The target is a bacterial DUF5069 domain-containing protein. Its site combines charged helix and loop surfaces with a hydrophobic patch.

Target sequence: MATTYPKSPKEEIKGIMYFPRMLDKIRLHARGELHEDYHKNLGAARTADSACCNFLRVDYAELVERVKQSGSDEEILEWCFEKGRRPNEGDLMIWNGFVSKLGWRDFATPILREAKQKLGIKEPPPTKARPGKWKKRAE

Starting antibody Fv: VH: QVQLVQSGAEVKKPGSSVKVSCKASGYTLTNYIISWVRQAPGQGLEWIGGINHDFDTTNYNAKFQGRVTITVDKSTTTAYMELSSLRSEDTAVYFCARSSIDISNWFFEVWGQGTTVTVSS VL: DIQMTQSPSSLSASVGDRVTITCKASQSVEDLLAWYQQKPGKAPKFLIYAASTLQSGVPDRFSGSGSGTDFTLTISSLQPEDFATYFCQQYLRALRTFGQGTKLEIK

This is the structural model for those sequences.
């Protein structure tokens, strides 16, 4: 079975880096095409996959099941927004800053700790996003 | 199959510099961190630093900061480590090694064969 | 910096023996610990990650255990090819650090 490497973590959709890579890994793995180096990183604790799911407030196993139902990266991201939350501009800056430091960040520096530090200068809930259940929690 | 092939042994005088290469097989260095680790004779392993060429970021062990430069030539899939102001205690085997780019370098899964650098007058 | 200290520094044993090598971290590294085997003149060979998970192709006579600060590598029945130096490595922190090594010699 021919195998390949996933998309770059720099690829983004709606300003969210890494998400296209996470979906690419899921799709490649389902087809038996994901290089075996990446099998141990799929959704595991303390990986970029788990950090991305925590950022969006979605469960990795549920995301895998949604990807199996086909759809574009955009459609699946909108599903994530509905199930979890829609990040605001400040959230995207924090997340993308974390992604750009992959390989150098300690496991003990969770995305939530960085978000708490930034929330010392609180932003209002996103007012431009279409209403979703997670909107109230973004405060 | 991915392999890391390093340049040959070097004999250097104190005060000079050495540049060791590490060529990845077939694929680019994307999707990996390439690190450099050294081992002095009869001693343990010491991480020098590494490069994530997807983001053009480097990270160095503070012990080597200011003397080491790690780079990558993406067109040749080759990483380089340059260590300057050499001293006799820099005599060691220098290994390149790779780990996954995702969130953390879990560990070093693939190692180059090593490059012996000898610093003597 | 997280220091990793191995014991013993060297060990003599016979084929068939059960061997235990320990690794202590100066602070908790959770289960984020790897083990390597190195034969003279060769690069290290990756054996174990996450303290106890064997890499594919590693014989099941190798096992790892521990969490926090105290870890062990056990070889249940030594084979001739197991005489080597063994290193632990923490990967909790960005500054990766290794134990000083344990040399396993034939008695």
């Amino acid at each position: 079975m021919a195998t390949t490497y996933p998309k770059s973590p720099k690829e983004e959709i709606k300003g969210i880096m890494y998400f296209p890579r996470m979906l690419d890994k899921i799709r490649l793995h389902a087809r038996g095409e994901l290089h075996e180096d990446y099998h141990k990183n799929l959704g595991a604790a303390r990986t970029a996959d788990s950090a991305c799911c925590n950022f969006l407030r979605v469960d990795y196993a549920e995301l895998v099941e949604r990807v199996k139902q086909s759809g574009s990266d955009e459609e699946i991201l909108e599903w994530c927004f509905e199930k979890g939350r829609r990040p605001n501009e400040g959230d995207l800056m924090i997340w993308n800053g974390f992604v750009s430091k992959l390989g150098w960040r300690d496991f003990a520096t969770p995305i939530l700790r960085e978000a708490k530090q930034k929330l010392g200068i609180k932003e209002p809930p996103p007012t431009k996003a279409r209403p979703g259940k997670w909107k109230k929690r973004a405060e | 199959q991915v392999q890391l092939v390093q340049s040959g042994a070097e004999v250097k005088k104190p005060g000079s510099s050495v540049k060791v290469s590490c060529k990845a097989s077939g694929y680019t260095l994307t999707n990996y961190i390439i690190s450099w680790v050294r081992q002095a004779p009869g001693q343990g392993l010491e991480w020098i630093g590494g490069i994530n060429h997807d983001f053009d970021t480097t990270n160095y062990n503070a012990k080597f900061q200011g003397r080491v430069t790690i780079t990558v030539d993406k067109s040749t899939t080759t990483a380089y480590m340059e260590l300057s102001s050499l001293r006799s205690e820099d005599t060691a085997v220098y290994f390149c090694a790779r780990s996954s780019i995702d969130i953390s370098n879990w560990f070093f899964e693939v190692w180059g064969q090593g490059t012996t650098v000898t610093v003597s007058s | 910096d997280i220091q990793m200290t191995q014991s013993p520094s060297s060990l003599s044993a016979s084929v068939g023996d059960r061997v235990t090598i320990t690794c202590k971290a100066s602070q908790s590294v959770e289960d984020l610990l790897a083990w390597y085997q190195q034969k003279p003149g060769k690069a290290p060979k990756f054996l174990i990650y996450a303290a106890s998970t064997l890499q594919s192709g590693v014989p099941d006579r190798f096992s790892g255990s521990g969490s926090g600060t105290d870890f062990t590598l056990t070889i249940s029945s030594l084979q001739p090819e197991d005489f080597a130096t063994y290193f632990c490595q923490q990967y909790l922190r960005a500054l990766r650090t290794f134990g000083q090594g344990t040399k396993l010699e034939i008695k």

H: and L: mark the binder's heavy and light chains, numbered sequentially along each; unprefixed residues are the target's. Every structure and outcome here is computed, with no experimental confirmation.

## Mutant 1

The substitutions are H:threonine 28 to asparagine, H:isoleucine 103 to serine and H:serine 104 to phenylalanine. H:Thr28 has no stable contact, H:Ile103 rests against Thr47, Phe98, Leu102 and Phe107, and H:Ser104 meets Phe107. Is this likely to hurt the interaction?

No, it is predicted to help, and becomes the running best. H:Ser103 makes little contact, but H:Phe104 bonds backbone to backbone with Arg46 and nestles among Thr47, Ala48, Ala51, Phe98 and Leu102. Its ring probably fills this largely hydrophobic patch better.

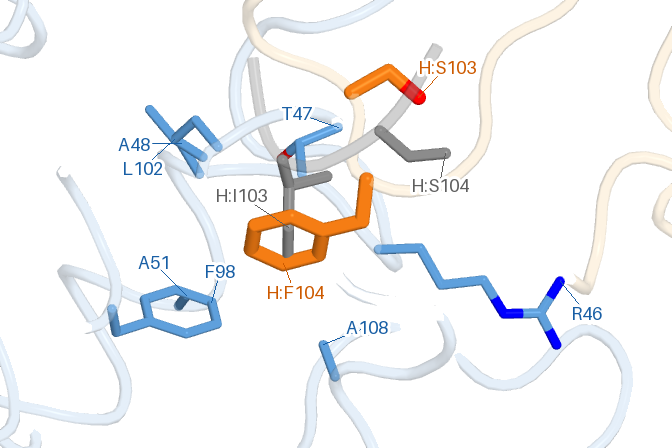
H:serine 104 to phenylalanine and H:isoleucine 103 to serine, old side chains gray and new orange, with target residues including Arg46 and Phe98 in blue. The close-ups each come from a single predicted structure, whose polar contacts are dashed; the text counts only contacts that most of the models share.

## Mutant 2

Is binding enhanced by L:glutamine 55 to glutamate, at a position without lasting target contact?

No, predicted binding is essentially unaltered, so the running best stands. The glutamate forms a salt bridge with Lys40, perhaps only repaying the cost of shedding water.

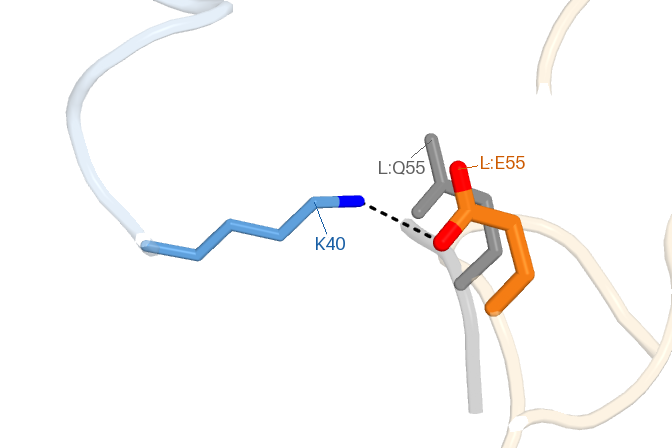
L:glutamine 55 to glutamate, with Lys40.

## Mutant 3

This mutant combines H:tyrosine 32 to valine, H:phenylalanine 55 to valine and H:serine 103 to asparagine. H:Tyr32 contacts Tyr5 and Asp37, H:Phe55 covers Pro9, Lys10, Met17, Val99 and Ser100, and H:Ser103 grazes Asn41 and Arg46. Would the complex be more or less stable?

About equally stable in the model, so nothing carries forward. H:Val32 disengages and H:Val55 loses Met17 and Val99, while H:Asn103 hydrogen-bonds to Asn41 and H:Asp56 pairs with Lys10. Gains and losses plausibly cancel.

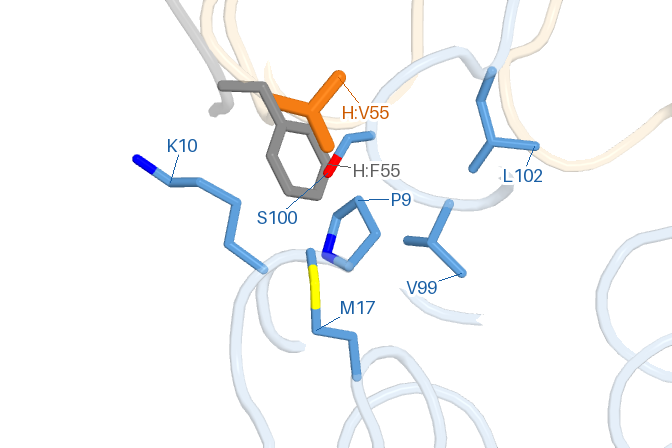
H:phenylalanine 55 to valine, with Pro9, Lys10, Met17 and Val99.

## Mutant 4

Take H:isoleucine 51 to leucine, H:aspartate 102 to glycine, L:aspartate 31 to isoleucine and L:tyrosine 49 to phenylalanine. H:Ile51 brushes Trp104, H:Asp102 forms salt bridges with Arg21 and Lys25, L:Asp31 pairs with Arg46, and L:Tyr49 meets Lys40. Would you keep this mutant or drop it?

Drop it; predicted binding suffers greatly. The binder cannot be placed reliably, so its new contacts are unknown. Removing the acidic partners of basic target residues is a likely cause.

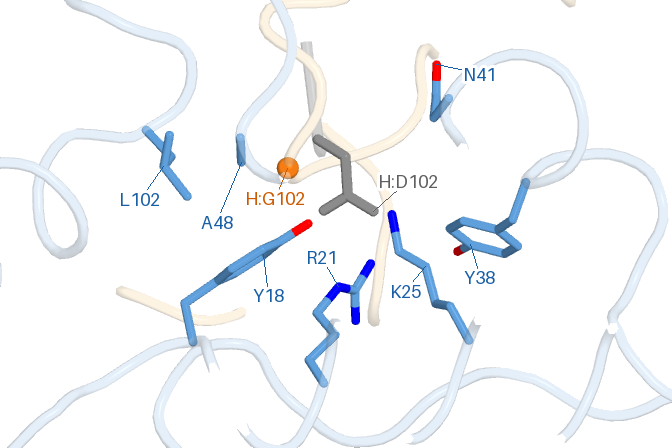
H:aspartate 102 to glycine, with Arg21 and Lys25.

## Mutant 5

L:Leu32 lies against Arg46, L:Leu92 skims Asp106 and Phe107, and the L:Ala94 backbone bonds to Asp106. What happens to affinity with L:leucine 32 to phenylalanine, L:leucine 92 to tyrosine and L:alanine 94 to isoleucine?

Predicted affinity rises, and all three carry forward. L:Phe32 adds Phe107 and L:Ile94 reaches Trp104, while L:Tyr92 stays peripheral. Larger side chains may cover this aromatic target loop better.

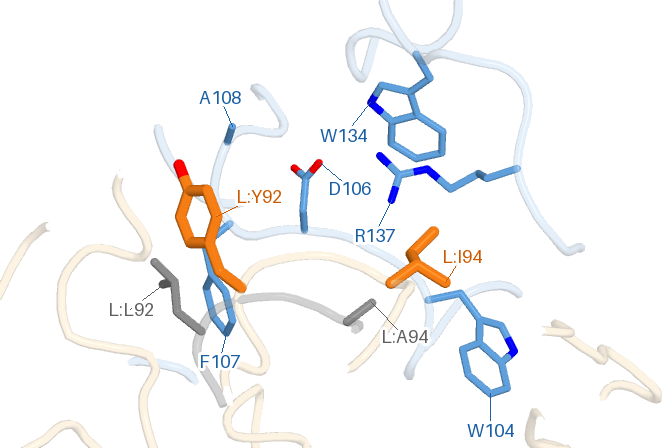
L:alanine 94 to isoleucine and L:leucine 92 to tyrosine, with Trp104, Asp106 and Phe107.

## Mutant 6

H:phenylalanine 104 to glycine accompanies two reversions, L:phenylalanine 32 to leucine and L:isoleucine 94 to alanine. The outgoing residues touch the Phe98 patch, Arg46 and Phe107, and Trp104, respectively. Does this damage the interface?

Yes, modelled binding suffers, and the mutant is discarded. The binder shifts, H:Gly104 merely grazes Gly103, and L:Leu32 loses Phe107. Emptying the hydrophobic patch probably contributes.

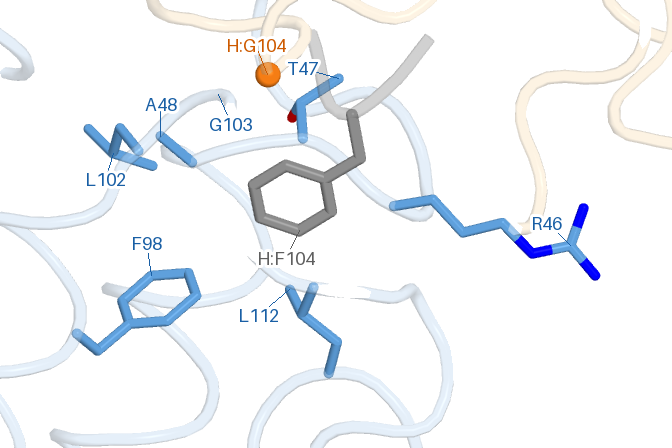
H:phenylalanine 104 to glycine, with Arg46, Phe98 and Gly103.

## Mutant 7

In CDR-H1, H:Asn31 touches Tyr5 and hydrogen-bonds to Arg21. Is H:asparagine 31 to aspartate likely to hurt the interaction?

No, it is expected to help, and joins the running best. H:Asp31 forms a salt bridge with Arg21 and a hydrogen bond with Tyr38. This lone substitution earns the credit, probably by adding complementary charge without bulk.

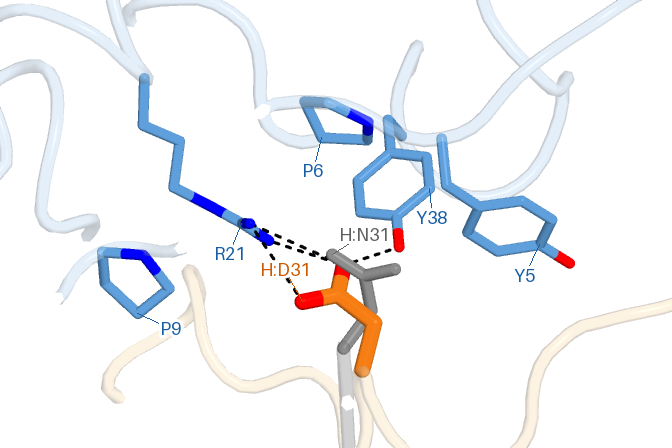
H:asparagine 31 to aspartate, with Tyr5, Arg21 and Tyr38.

## Mutant 8

Consider H:tyrosine 27 to methionine, H:tyrosine 32 to histidine, H:glycine 50 to glutamate and H:serine 100 to glutamine. Both tyrosines touch Tyr5, H:Tyr32 bonds to Asp37, H:Gly50 brushes Trp104, and H:Ser100 bonds to Asn41. Is binding enhanced?

No, computed binding is diminished, and the running best stays. H:Gln100 retains Asn41, but the tyrosines' contacts fade, the binder moves, and H:Ile33 leaves Gly103 and Trp104. Lost aromatic packing or crowding by the glutamate could be responsible.

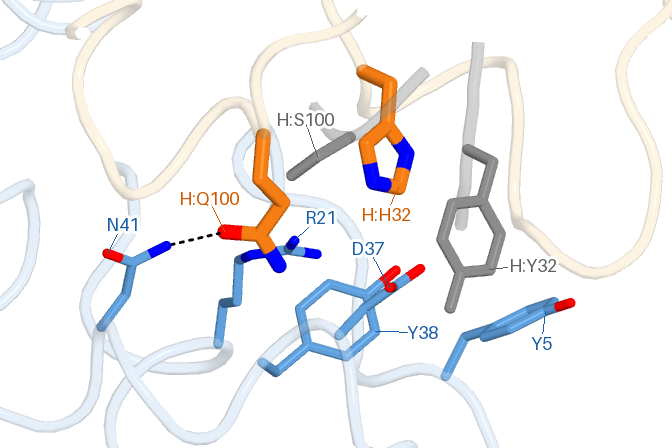
H:serine 100 to glutamine and H:tyrosine 32 to histidine, with Tyr5, Asp37 and Asn41.

## Mutant 9

H:His53 lacks a regular partner, H:Glu109 pairs with Lys40, and L:Arg93 skims Arg105 and Ala108. With H:histidine 53 to serine, H:glutamate 109 to aspartate and L:arginine 93 to serine, would the complex be more or less stable?

More stable, by prediction, making this the running best. No new residue holds the target, so direct contacts do not explain the gain. Backbone bonds appearing from H:Gly26 to His35 and H:Tyr27 to Tyr5 may help, as may reduced repulsion near Arg105.

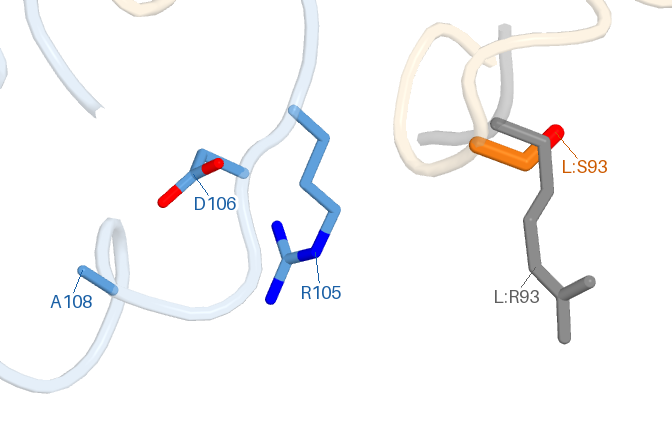
L:arginine 93 to serine, with Arg105, Asp106 and Ala108.

## Mutant 10

The substitutions are H:aspartate 54 to asparagine, H:arginine 98 to asparagine and L:tyrosine 92 to phenylalanine. H:Asp54 engages Ser8 and Lys10, H:Arg98 pairs with Asp37, and L:Tyr92 leans on Arg105. Would you keep them or drop them?

Drop them; predicted binding suffers badly. The salt bridges to Lys10 and Asp37 vanish, and L:Phe92 meets Phe107 instead of Arg105. Leaving Asp37 without its countercharge is a plausible cause.

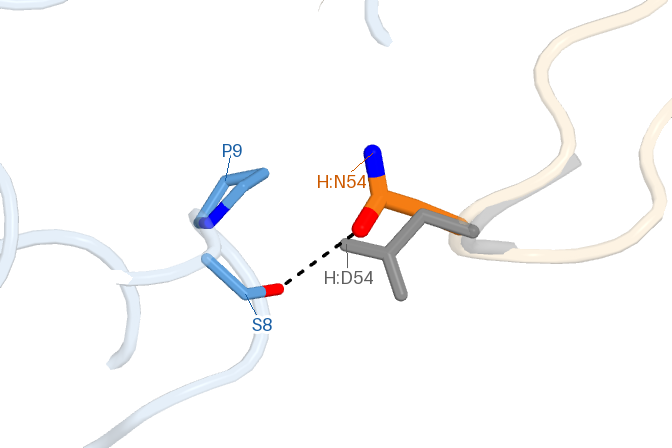
H:aspartate 54 to asparagine, with Ser8 and Pro9, the old binder overlaid on the new pose.

## Mutant 11

H:Arg98 pairs with Asp37, H:Phe104 fills the Phe98 patch, and H:Trp106 lies along Gly103, Trp104 and Arg105. What happens to affinity with H:arginine 98 to glutamine, H:phenylalanine 104 to tryptophan and H:tryptophan 106 to valine, all in CDR-H3?

Predicted affinity falls steeply, and none is kept. H:Trp104 still occupies much of the patch, but H:Gln98 loses the salt bridge and H:Val106 hardly reaches Gly103. Those losses seem the likelier causes.

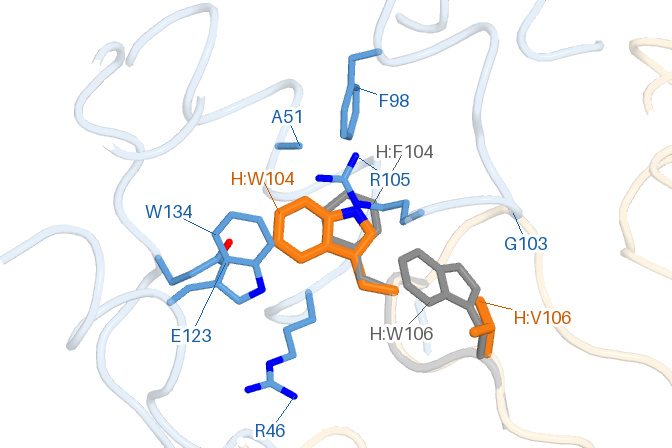
H:phenylalanine 104 to tryptophan and H:tryptophan 106 to valine, with Arg46, Phe98 and Gly103, the old binder overlaid on the new pose.

## Mutant 12

Take H:threonine 57 to methionine, H:phenylalanine 104 to isoleucine and L:tyrosine 92 to aspartate. H:Thr57 hydrogen-bonds to Trp104, H:Phe104 covers the Phe98 patch, and L:Tyr92 meets Arg105. Does this damage the interface?

Yes, modelled binding suffers severely, so the running best stands. H:Met57 touches Lys101 and Trp104 without the hydrogen bond, H:Ile104 loses Ala48 and Ala51, and L:Asp92 sits near Asp106. The missing bond, poorer filling and charge repulsion may all contribute.

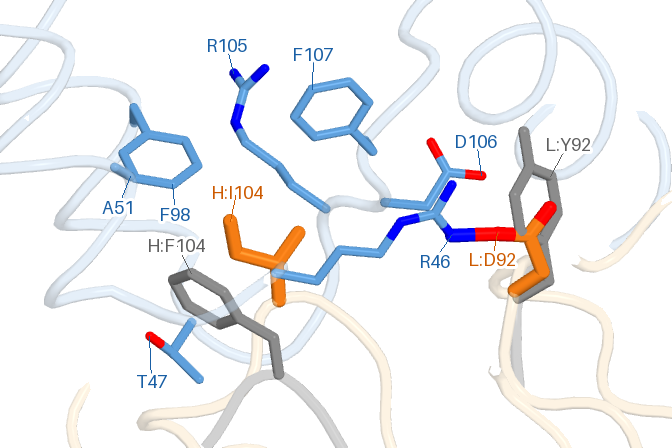
H:phenylalanine 104 to isoleucine and L:tyrosine 92 to aspartate, with Phe98, Arg105 and Asp106, the old binder overlaid on the new pose.

## Mutant 13

This mutant combines H:asparagine 28 to threonine, H:tyrosine 32 to aspartate, H:asparagine 105 to glycine and L:tyrosine 92 to leucine. The old residues touch Tyr5, Asp37, Arg46 (lightly) and Arg105, respectively. Is it likely to hurt the interaction?

Yes, it is predicted to hurt greatly, and is set aside. The binder shifts, leaving these positions with faint contact at most. Asp37 may repel H:Asp32, which would fit the tolerance of uncharged valine there in mutant 3.

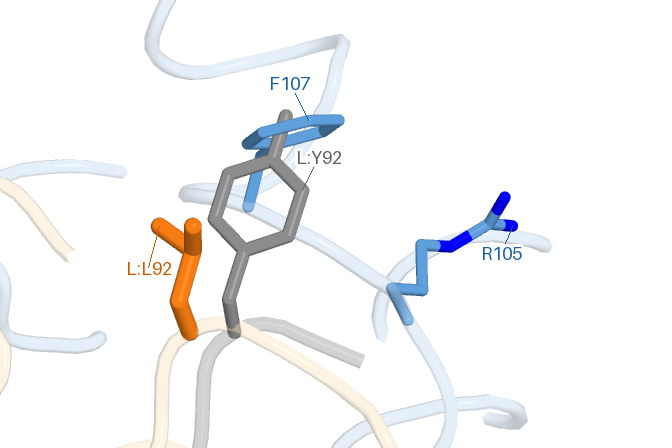
L:tyrosine 92 to leucine, with Arg105 and Phe107.

## Mutant 14

H:Asn28 touches Tyr5, H:Asn59 touches Trp104, and H:Trp106 spans Gly103 to Arg105. Is binding enhanced by H:asparagine 28 to phenylalanine, H:asparagine 59 to tryptophan and H:tryptophan 106 to glutamate?

No, computed binding is sharply diminished, and nothing carries forward. H:Phe28 keeps Tyr5, H:Trp59 loses Trp104, and H:Glu106 pairs with Arg105. That salt bridge apparently cannot replace the packing around Trp104.

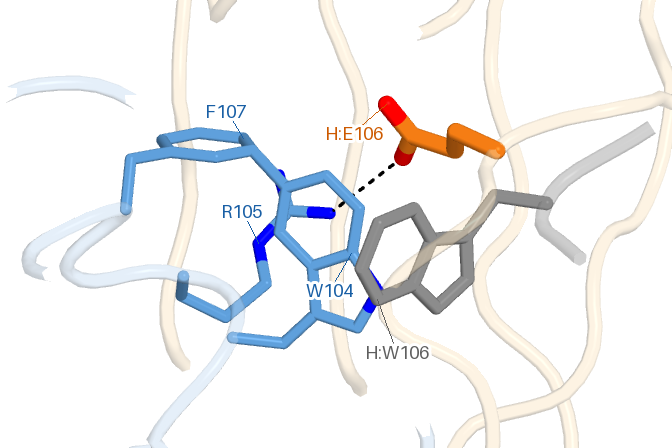
H:tryptophan 106 to glutamate, with Trp104 and Arg105, the old binder overlaid on the new pose.

## Mutant 15

Consider H:aspartate 54 to methionine, H:asparagine 105 to aspartate, H:tryptophan 106 to histidine and H:phenylalanine 107 to tyrosine. H:Asp54 engages Ser8 and Lys10, H:Asn105 grazes Arg46, H:Trp106 spans Gly103 to Arg105, and H:Phe107 has no consistent contact. Would the complex be more or less stable?

More stable in the model, and all four are kept. H:Met54 gives up a salt bridge but lies along Ser8, Pro9 and Lys10. H:Asp105 pairs with Arg46, H:His106 preserves the tryptophan's contacts, and H:Tyr107 hydrogen-bonds to Lys40. Adding polar partners while retaining packing probably explains the gain.

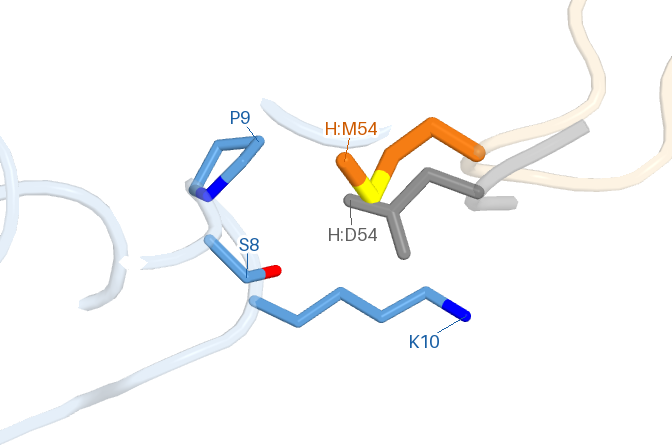
H:aspartate 54 to methionine, with Ser8, Pro9 and Lys10.

## What the target wants

Mutant 15 is the overall best, incorporating mutants 1, 5, 7 and 9, and is predicted to bind far better than the start.

Final sequence: VH: QVQLVQSGAEVKKPGSSVKVSCKASGYNLTDYIISWVRQAPGQGLEWIGGINSMFDTTNYNAKFQGRVTITVDKSTTTAYMELSSLRSEDTAVYFCARSSIDSFDHYFDVWGQGTTVTVSS VL: DIQMTQSPSSLSASVGDRVTITCKASQSVEDFLAWYQQKPGKAPKFLIYAASTLQSGVPDRFSGSGSGTDFTLTISSLQPEDFATYFCQQYYSILRTFGQGTKLEIK

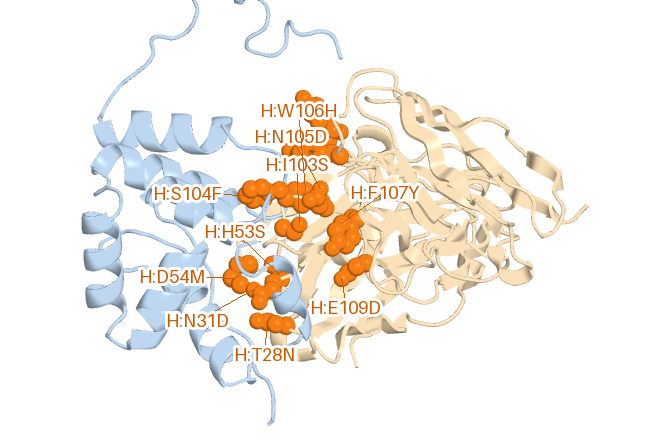
The final complex, target pale blue and binder pale orange, with side chains that differ from the start as orange spheres.

The predictions favor phenylalanine at H:104 against the Phe98 patch, a ring such as histidine or tryptophan at H:106 along Gly103 to Arg105, and bulky L:Phe32, L:Tyr92 and L:Ile94 nearby. Around this packing they favor matched charges: aspartates at H:31 and H:102 for the Arg21 and Lys25 region, aspartates at H:105 and L:31 for Arg46, and arginine at H:98 for Asp37. Only the benefit of H:Asp31 is isolated; the rest is inferred from grouped substitutions.

They disfavor stripping those charges, removing the rings at H:104 or H:106, and placing acids at H:32 or L:92, near Asp37 and Asp106. An added salt bridge alone guarantees no predicted gain, especially when it costs aromatic packing.